# Shaping a minibinder against Pcc1

The target is the transcription factor Pcc1 from Euryarchaeota: MKDAHIEIVYIHEKAKDIERLLRIEEDSSPFYKTKSQIKTEGNILKIEIESEDIPALRGSFNTFMNWLMAIEEGMKL

The starting design is a minibinder of 82 residues: MKISLEKLEKKVNAAFDKAGIRVRAEFDAESDSGKIRINSDENHPIEVVFSFGDMGFDEDDAEDILEVIKSMIKFISKIAEQ

The two are predicted to dock like this:
């Protein structure tokens, strides 16, 4: 049984706000064949993604990264 | 598979040294497990770690694993440009 994992560690002064926005996106767009967790501690945002399906893991990773970039771009304004 | 990861690490580090991106690859041939860590050096706020273990890694998975690594590099490179 294949089991693969991606961890994203992002340091940002607004990490808690980013976590809140990511949870909203995740709740409205459940992933196929992957499990994910979002955590913050201080300025450290951690996103953990797990799957037995490596292509699905890649898709979830791409989605989280696109959400993160969009959120960050919005906050600059 | 191990030799491919080492070549990838060297190629990426050489190409992205100016961007402050560093790739480290670790592969254990006895357990068929690997870990790819991609971060920007100093002043960049992101690190991504891809781990795959001894739970059924095979030759058919090699292409999928390489595609994950390419995605990680693509996104870290985009963030480093900002």
């Amino acid at each position: 049984m294949k089991d693969a994992h991606i961890e994203i560690v992002y340091i940002h002064e607004k990490a808690k706000d980013i976590e809140r926005l990511l949870r909203i996106e995740e709740d409205s767009s459940p992933f196929y064949k992957t499990k994910s967790q979002i955590k913050t501690e201080g300025n450290i945002l951690k996103i953990e993604i797990e799957s037995e399906d490596i292509p699905a893991l890649r898709g979830s990773f791409n989605t989280f990264m696109n959400w993160l970039m969009a959120i960050e771009e919005g906050m600059k304004l | 598979m191990k030799i491919s990861l080492e070549k990838l690490e060297k190629k990426v580090n050489a190409a992205f040294d100016k961007a402050g991106i560093r790739v480290r690859a670790e592969f254990d041939a006895e357990s068929d497990s690997g870990k790819i860590r991609i971060n920007s050096d100093e002043n960049h706020p992101i690190e991504v770690v891809f781990s795959f273990g001894d739970m059924g890694f095979d030759e058919d998975d090699a292409e999928d694993i390489l595609e994950v690594i390419k995605s990680m590099i693509k996104f870290i490179s985009k963030i480093a440009e900002q």

The site combines a strand near the target's N-terminus, running to Ile11, with a neighboring helical face that extends from Ile54 past Met69. In the starting model, the binder's third strand pairs with the target strand through backbone hydrogen bonds, while its second helix lies along the helical face. No measurements enter this account: every structure and every effect on binding is a prediction.

Each mutant is built from the working design, the best one so far, and compared with it.

## The paired strand and its surroundings

Note on lysine in place of Pro45, arginine in place of Ile46, leucine in place of Phe50 and glutamate in place of Val68: predicted binding drops sharply. The original residues rest against the target's Tyr10, Ile8, Ile6 and Arg58, respectively. The mutant cannot be placed reliably on the target. Adding charges to a largely nonpolar interface is a plausible cause, though no single change can be blamed.

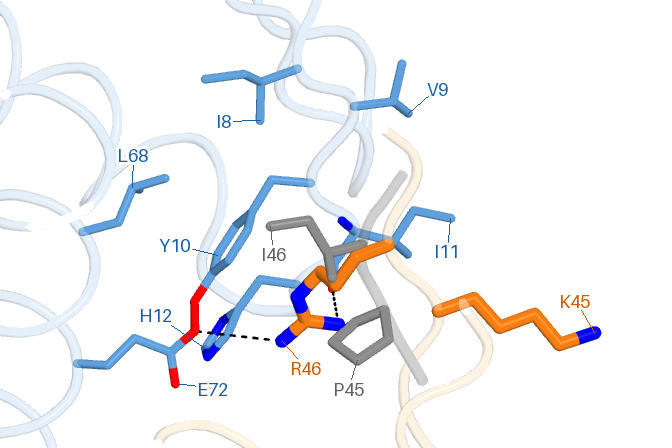
Arginine replaces Ile46 and lysine replaces Pro45 near target Ile8, Tyr10 and Ile11, with old side chains in gray, new ones in orange and target residues in blue. Each close-up shows one of several predicted models, with close polar atoms joined by dashes; the discussion ignores those that don't recur across predictions.

Engineered into the working design, aspartate in place of Glu47 with glutamine in place of both Phe52 and Glu67 loosens modelled binding. Position 47 keeps its backbone hydrogen bond to target Val9, Gln52 reaches target Lys2, and Gln67 stays against target Arg58. The cost may lie elsewhere: binder Ile65 leaves target Ile54, and binder Phe75 trades target Asn62 and Asn66 for Leu68.

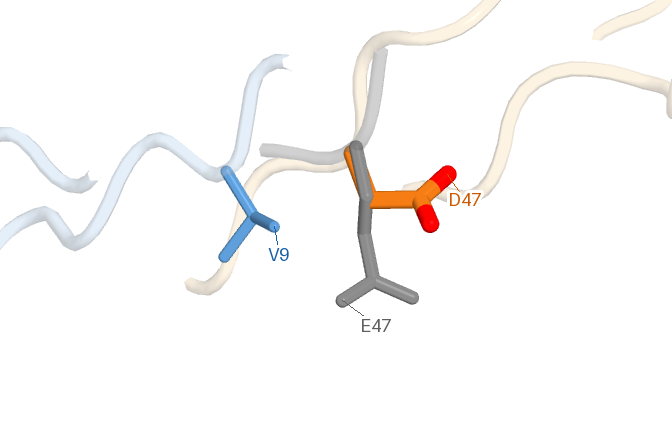
Aspartate replaces Glu47 beside target Val9.

Our calculations indicate that glutamate in place of Phe50, on its own, strongly disfavors the complex. The phenyl ring sits against target Ile6 and Leu57, where strand meets helix, and with glutamate no dependable binding arrangement emerges. A carboxylate here would probably have to shed water with no positive partner to compensate.

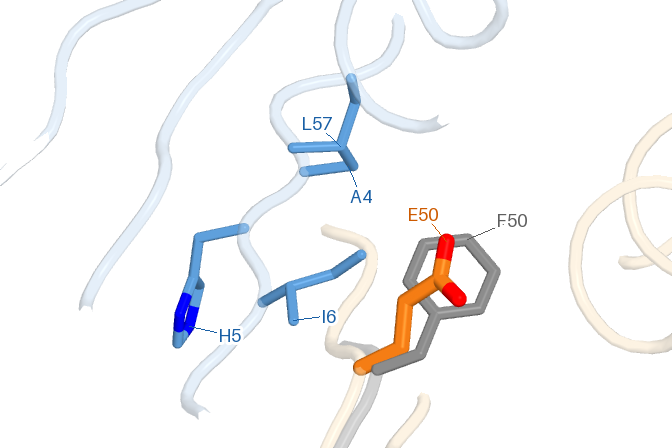
Glutamate replaces Phe50 near target Ala4, His5, Ile6 and Leu57.

The mutant with proline in place of Glu47, lysine in place of Val48, glycine in place of Ile65 and glutamine in place of Lys78 is predicted to bind far more weakly than the working design. Proline lacks the amide hydrogen used in strand pairing, and the bond to target Val9 disappears. Lys48 gives up valine's contacts with target Ile8 and Phe61, Gly65 only grazes target Ile54, and Gln78 stays on target Met69. The binder shifts, also losing its backbone bond to target Ile11.

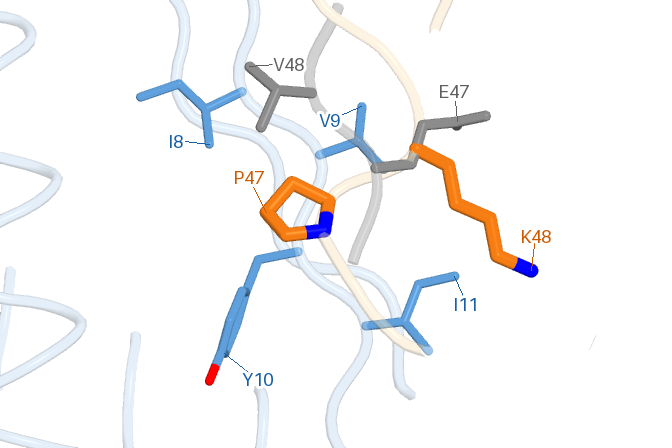
Lysine replaces Val48 and proline replaces Glu47 near target Ile8 through Ile11, with the old binder superposed on the new pose.

Note on asparagine in place of Phe52, isoleucine in place of Gly56 and glutamate in place of Asp61: computed binding falls steeply. Phe52 and Gly56 only brush the target's first few residues, whereas Asp61 forms a salt bridge with target Lys2. The mutant's position is too uncertain to show which change matters.

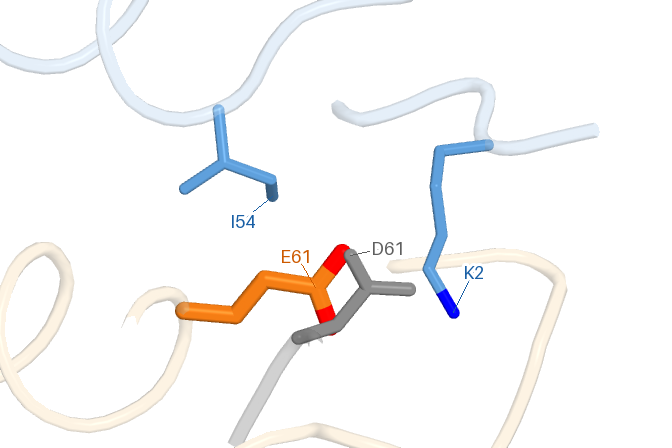
Glutamate replaces Asp61 near target Lys2 and Ile54.

Arginine in place of Glu47, with leucine in place of both Phe50 and Phe52, is predicted to preserve binding. Arg47 keeps the backbone bond to target Val9 despite the reversed charge, and Leu52 is as peripheral as its predecessor. Leu50 still meets target Ile6, though no longer Leu57, so a smaller nonpolar side chain seems acceptable here. The working design remains the starting sequence.

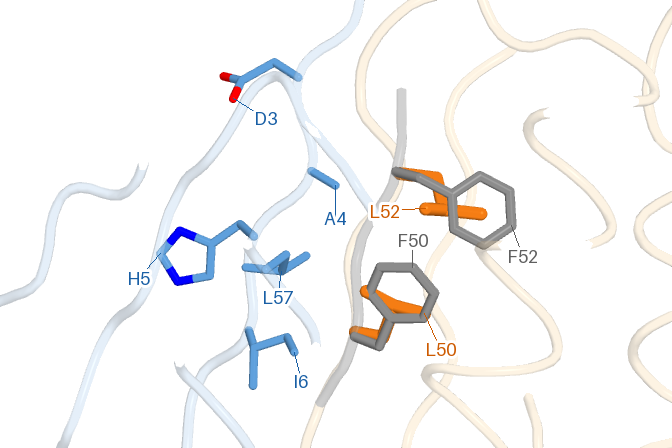
Leucines replace Phe50 and Phe52 near target Asp3 through Ile6 and Leu57.

## The helical face and the strand beside it

Our calculations indicate that threonine in place of Val49, glycine in place of Asp54 and tryptophan in place of Phe75 together favor the complex. Trp75 retains the contacts with target Met65, Asn66 and Met69, adds Phe61, and hydrogen-bonds to Asn62. An indole suits this mixed surface, offering a broad ring and a hydrogen bond donor. Thr49 keeps the backbone bond to target Glu7, Gly54 brushes target Met1, and binder Ile79 takes over from Lys78 against target Met69. Tryptophan is the likeliest contributor, although it is not tested alone. All three changes enter the working design.

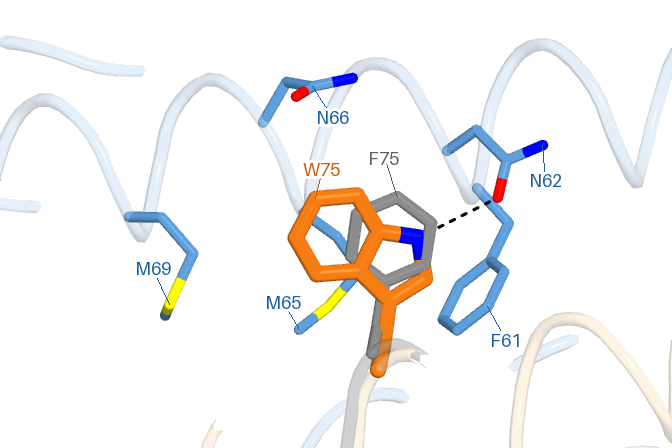
Tryptophan replaces Phe75 among target Phe61, Asn62, Met65, Asn66 and Met69.

With phenylalanine in place of Pro45, glutamate in place of Phe50, lysine in place of Asp64 and tryptophan in place of Ile79, expected binding is far weaker. Trp79 spreads from target Met69 onto Tyr10, Met65 and Leu68, and Lys64 stays on target Ile54 and Pro55. However, Glu50 abandons target Ile6 and Leu57, and the backbone bonds to target Val9 and Ile11 vanish. Glu50, already damaging alone, could mask any benefit from the larger rings.

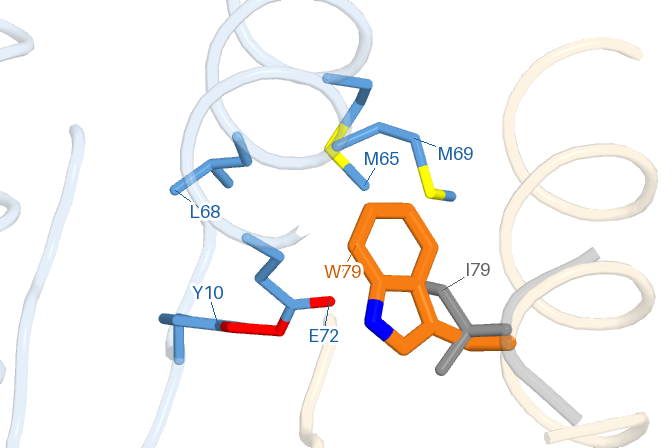
Tryptophan replaces Ile79 near target Tyr10, Met65, Leu68 and Met69.

Note on threonine in place of both Ser31 and Ser51, tyrosine in place of Pro45 and leucine in place of Phe50: predicted binding goes up. Tyr45 and Thr51 maintain the backbone bonds to target Ile11 and His5, Leu50 touches target Ile6 and Leu57 more lightly than phenylalanine, and Thr31 makes no lasting contact. Binder Met55 gains backbone hydrogen bonds to target Met1 and Lys2, extending the pairing. Threonine's preference for strands may help, but the credit belongs to the set, which joins the working design.

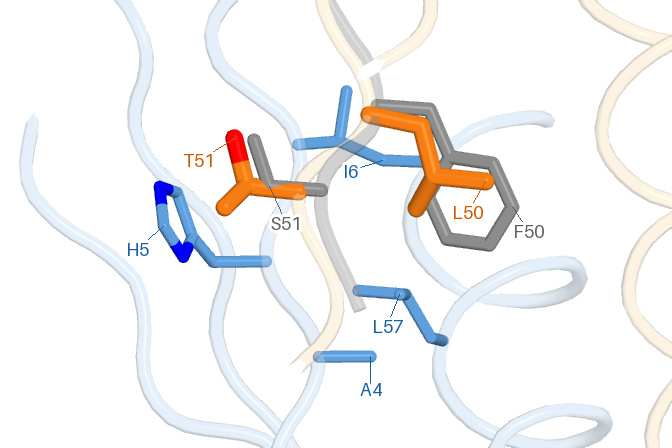
Leucine replaces Phe50 and threonine replaces Ser51 beside target Ala4, His5, Ile6 and Leu57.

## Around the target's N-terminal segment

Introduced together, leucine in place of Thr49, lysine in place of Gly53 and isoleucine in place of Phe57 loosen modelled binding. Positions 49 and 53 keep their backbone bonds to target Glu7 and Asp3. Ile57, however, loses the ring's contact with target Lys2, and binder Met55 loses its bonds to target Met1 and Lys2. The weakness appears to center on this binder loop.

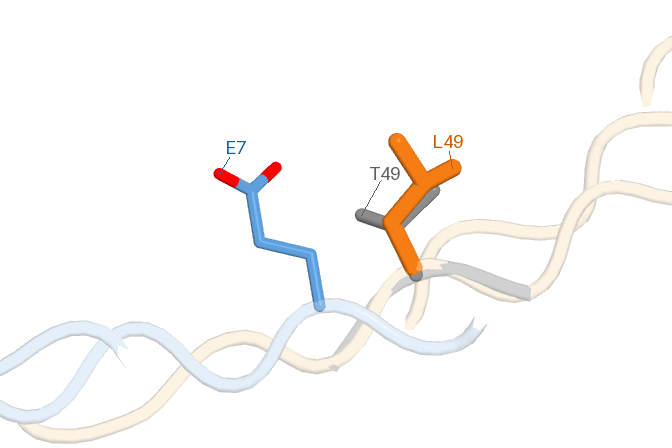
Leucine replaces Thr49 opposite target Glu7.

Our calculations indicate that alanine in place of Glu9 favors the complex. This position lies in the binder's first helix, and neither side chain has a stable contact with the target. Binder Met72 gains target Ile6, while binder Asp61 slips off target Ile54. The contacts offer no clear explanation, though an indirect effect through the binder's fold is possible. Ala9 is carried forward.

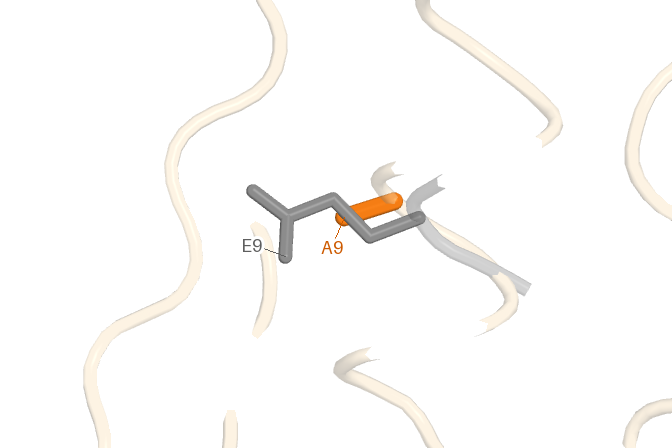
Alanine replaces Glu9, with no target residue close enough to draw.

The mutant with glutamate in place of Gly56 is predicted to bind more weakly than the working design. Glycine brushes target Lys2, glutamate brushes Met1 instead, and neighboring binder Phe57 loses target Ile54. The loop may need glycine's backbone freedom, which would also fit the earlier mutant containing Ile56.

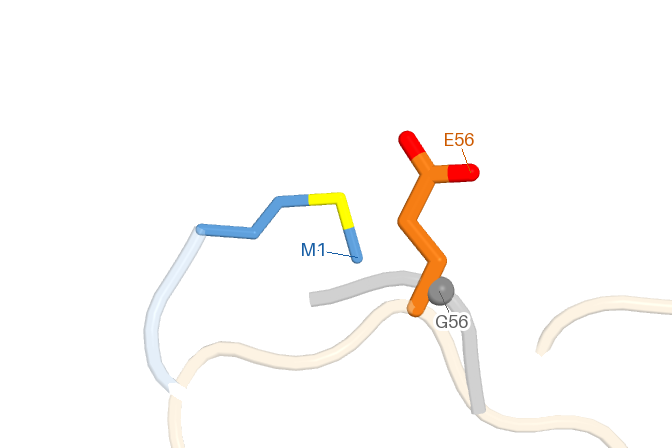
Glutamate replaces Gly56 near target Met1.

Note on serine in place of Thr49: computed binding stays put. The backbone bond to target Glu7 persists, and threonine's extra methyl group seems to add little. The working design keeps Thr49.

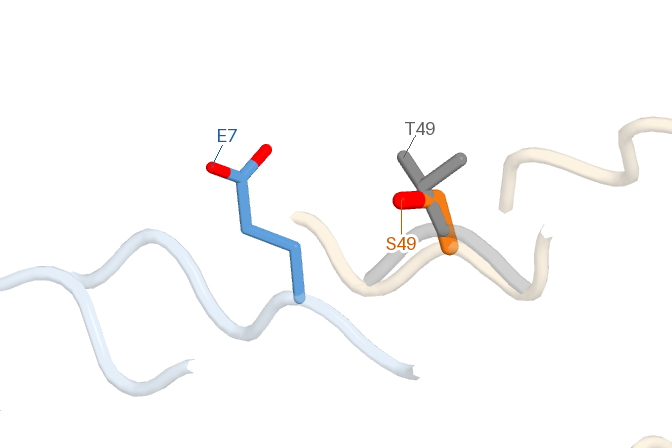
Serine replaces Thr49 opposite target Glu7.

## The binder's second helix and nearby loops

Engineered into the working design, asparagine in place of Tyr45 with leucine in place of both Ile65 and Ile79 greatly loosens predicted binding. Asn45 retains the backbone bond to target Ile11 but loses tyrosine's contact with Tyr10. Leu65 still meets target Ile54, while Leu79 keeps target Met69 and exchanges Met65 and Leu68 for Tyr10. Binder Met72 also leaves target Ile6. Side-chain shape may matter here, though these modest rearrangements hardly explain so large a loss.

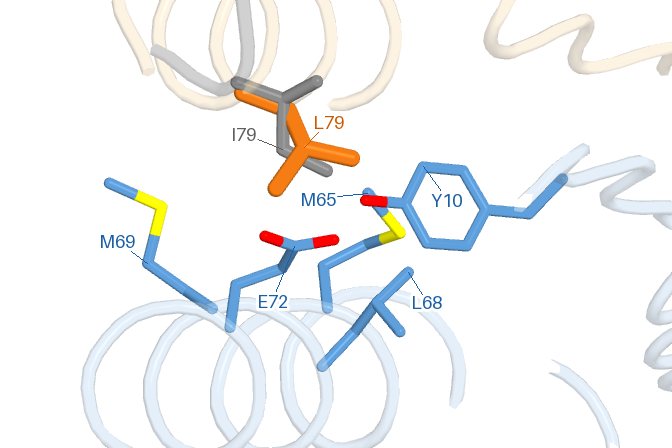
Leucine replaces Ile79 near target Tyr10, Met65, Leu68 and Met69.

Our calculations indicate that glutamate in place of Asp61, now alone, strongly disfavors the complex. The charge is the same, yet the salt bridge to target Lys2 fades to a glancing contact. Binder Met55 loses its backbone bonds, and binder Phe57 leaves target Ile54. Aspartate's shorter reach seems to hold this corner together, which may also account for the earlier mutant containing Glu61.

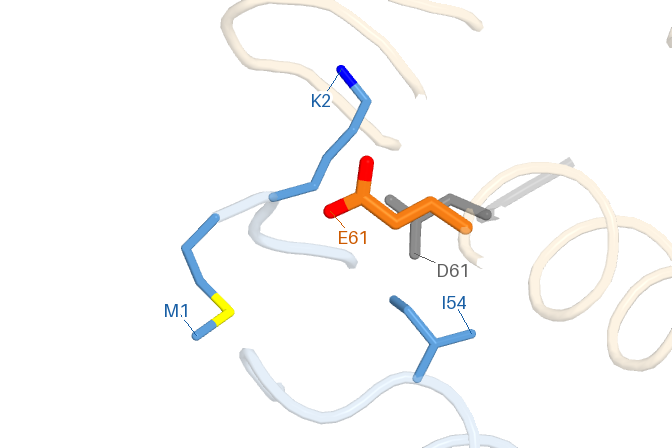
Glutamate replaces Asp61 near target Met1, Lys2 and Ile54.

With alanine in place of Gly54, glutamine in place of Phe57, arginine in place of Glu67 and aspartate in place of Ser71, modelled binding is far weaker. Asp71 gains a salt bridge to target Arg58 and keeps the hydrogen bond to Asn62, but gives up Phe61. Arg67 brings a like charge close to that same target arginine. Ala54 and Gln57 lose touch with the target, and binder Met55's backbone bonds go too. The new salt bridge apparently cannot offset all this.

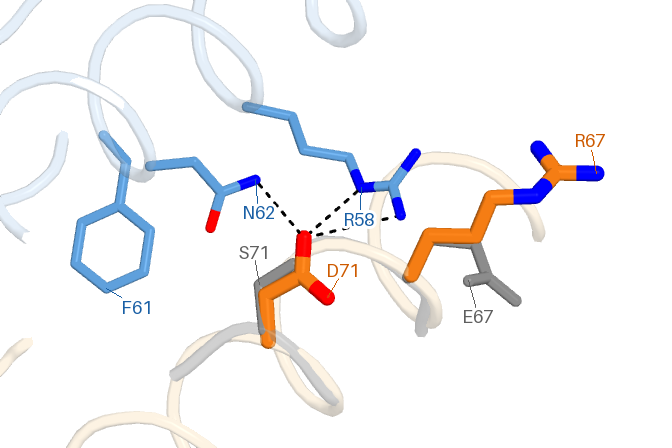
Aspartate replaces Ser71 and arginine replaces Glu67 near target Arg58, Phe61 and Asn62.

Note on methionine in place of both Glu47 and Leu50, and proline in place of Gly53: predicted binding falls sharply. The methionines settle against target Val9 and Ile6, respectively. Pro53, with no amide hydrogen, loses glycine's backbone bond to target Asp3, and binder Met55 and Phe57 both release target Lys2. Broken strand pairing is the likeliest cause, although proline is not tested separately.

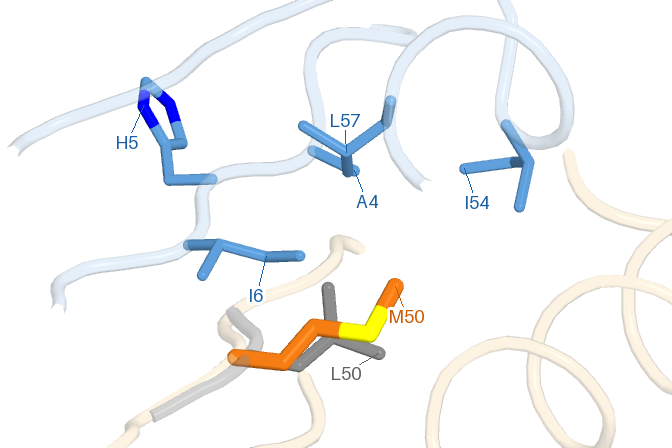
Methionine replaces Leu50 near target Ala4, His5, Ile6, Ile54 and Leu57.

Alanine in place of Val68 is predicted to preserve binding. The smaller side chain still rests on target Arg58. Binder Leu50 takes over from Met72 against target Ile6, and binder Phe57 leaves target Ile54. Valine's bulk appears dispensable, but without a gain it stays in the working design.

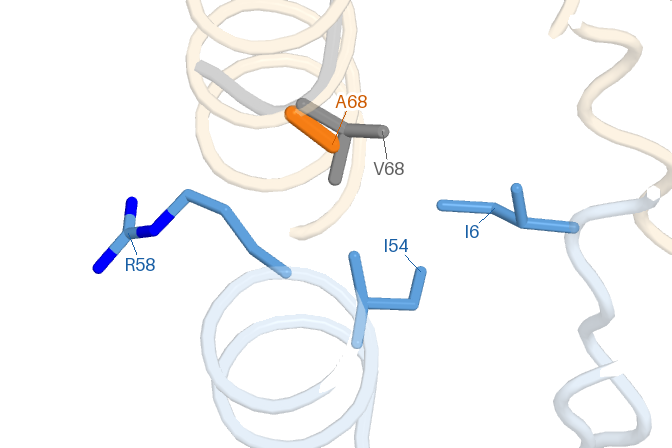
Alanine replaces Val68 near target Ile6, Ile54 and Arg58.

Our calculations indicate that aspartate in place of Phe57 disfavors the complex. The ring lies against target Lys2 and Ile54, whereas aspartate finds no lasting partner despite the nearby lysine. Binder Met55 loses its backbone bonds. Binder His44 gains a hydrogen bond to target His12, but binder Glu47 approaches the like-charged target Glu7. Isoleucine and glutamine at position 57 also lose contact, suggesting that the ring helps seat the loop.

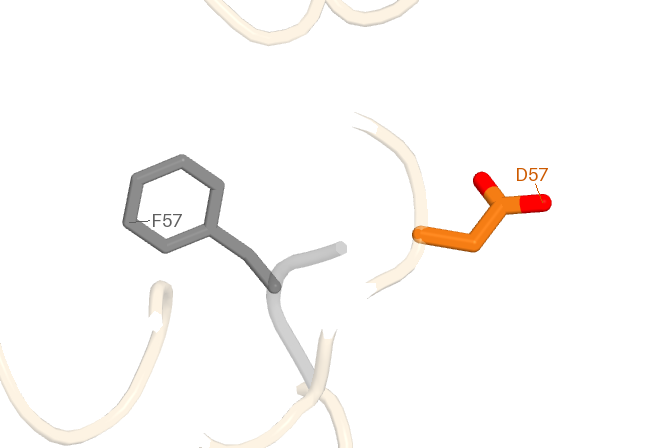
Aspartate replaces Phe57, with the old binder superposed on the new pose and no target residue close enough to draw.

## The resulting complex

The best design carries Ala9, Thr31, Tyr45, Thr49, Leu50, Thr51, Gly54 and Trp75. It is predicted to bind far better than the starting design, with a confidently modelled interface.

Its sequence is: MKISLEKLAKKVNAAFDKAGIRVRAEFDAETDSGKIRINSDENHYIEVTLTFGGMGFDEDDAEDILEVIKSMIKWISKIAEQ

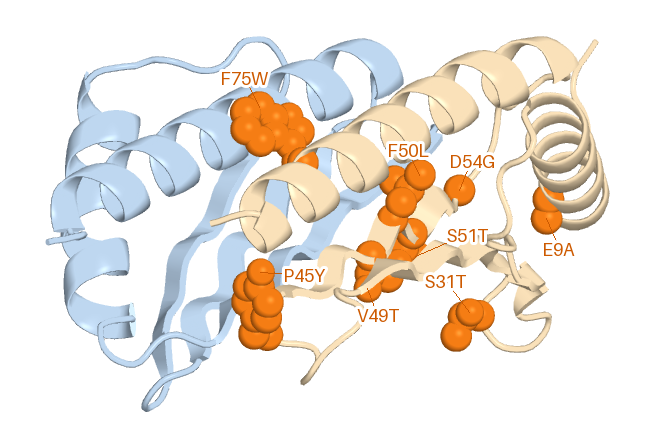
The whole final complex shows the target in pale blue and the binder in pale orange, with side chains that differ from the start as orange spheres.

## What Pcc1 asks of a binder

The predictions favor continuous backbone pairing, with binder positions 45, 47, 49, 51, 53 and 55 bonding to the target from Ile11 back to Met1. There is some side-chain latitude at 47 and 49, but proline at 47 or 53 breaks the pairing. Binder positions 46, 48 and 50 face the target's nonpolar Tyr10, Ile8, Phe61 and Ile6, and appear to need hydrophobic residues. Phenylalanine or leucine serves at 50, where glutamate is especially costly.

At the target's N-terminus, the models favor binder Asp61 for the salt bridge to Lys2, Phe57 for nonpolar contact and Gly56 in the loop. Even lengthening that aspartate to glutamate is best avoided.

Along the target's helical face, the favored design places Ile65 on Ile54, a small nonpolar residue at 68 on Arg58, and Ser71 and Met72 on Phe61. Binder Trp75 spans the target from Phe61 to Met69 and hydrogen-bonds to Asn62, with binder Ile79 alongside. Tryptophan at 75, like tyrosine at 45, is supported only in combination with other changes. Throughout, the predictions favor intact pairing and well-fitted nonpolar contacts over added charges.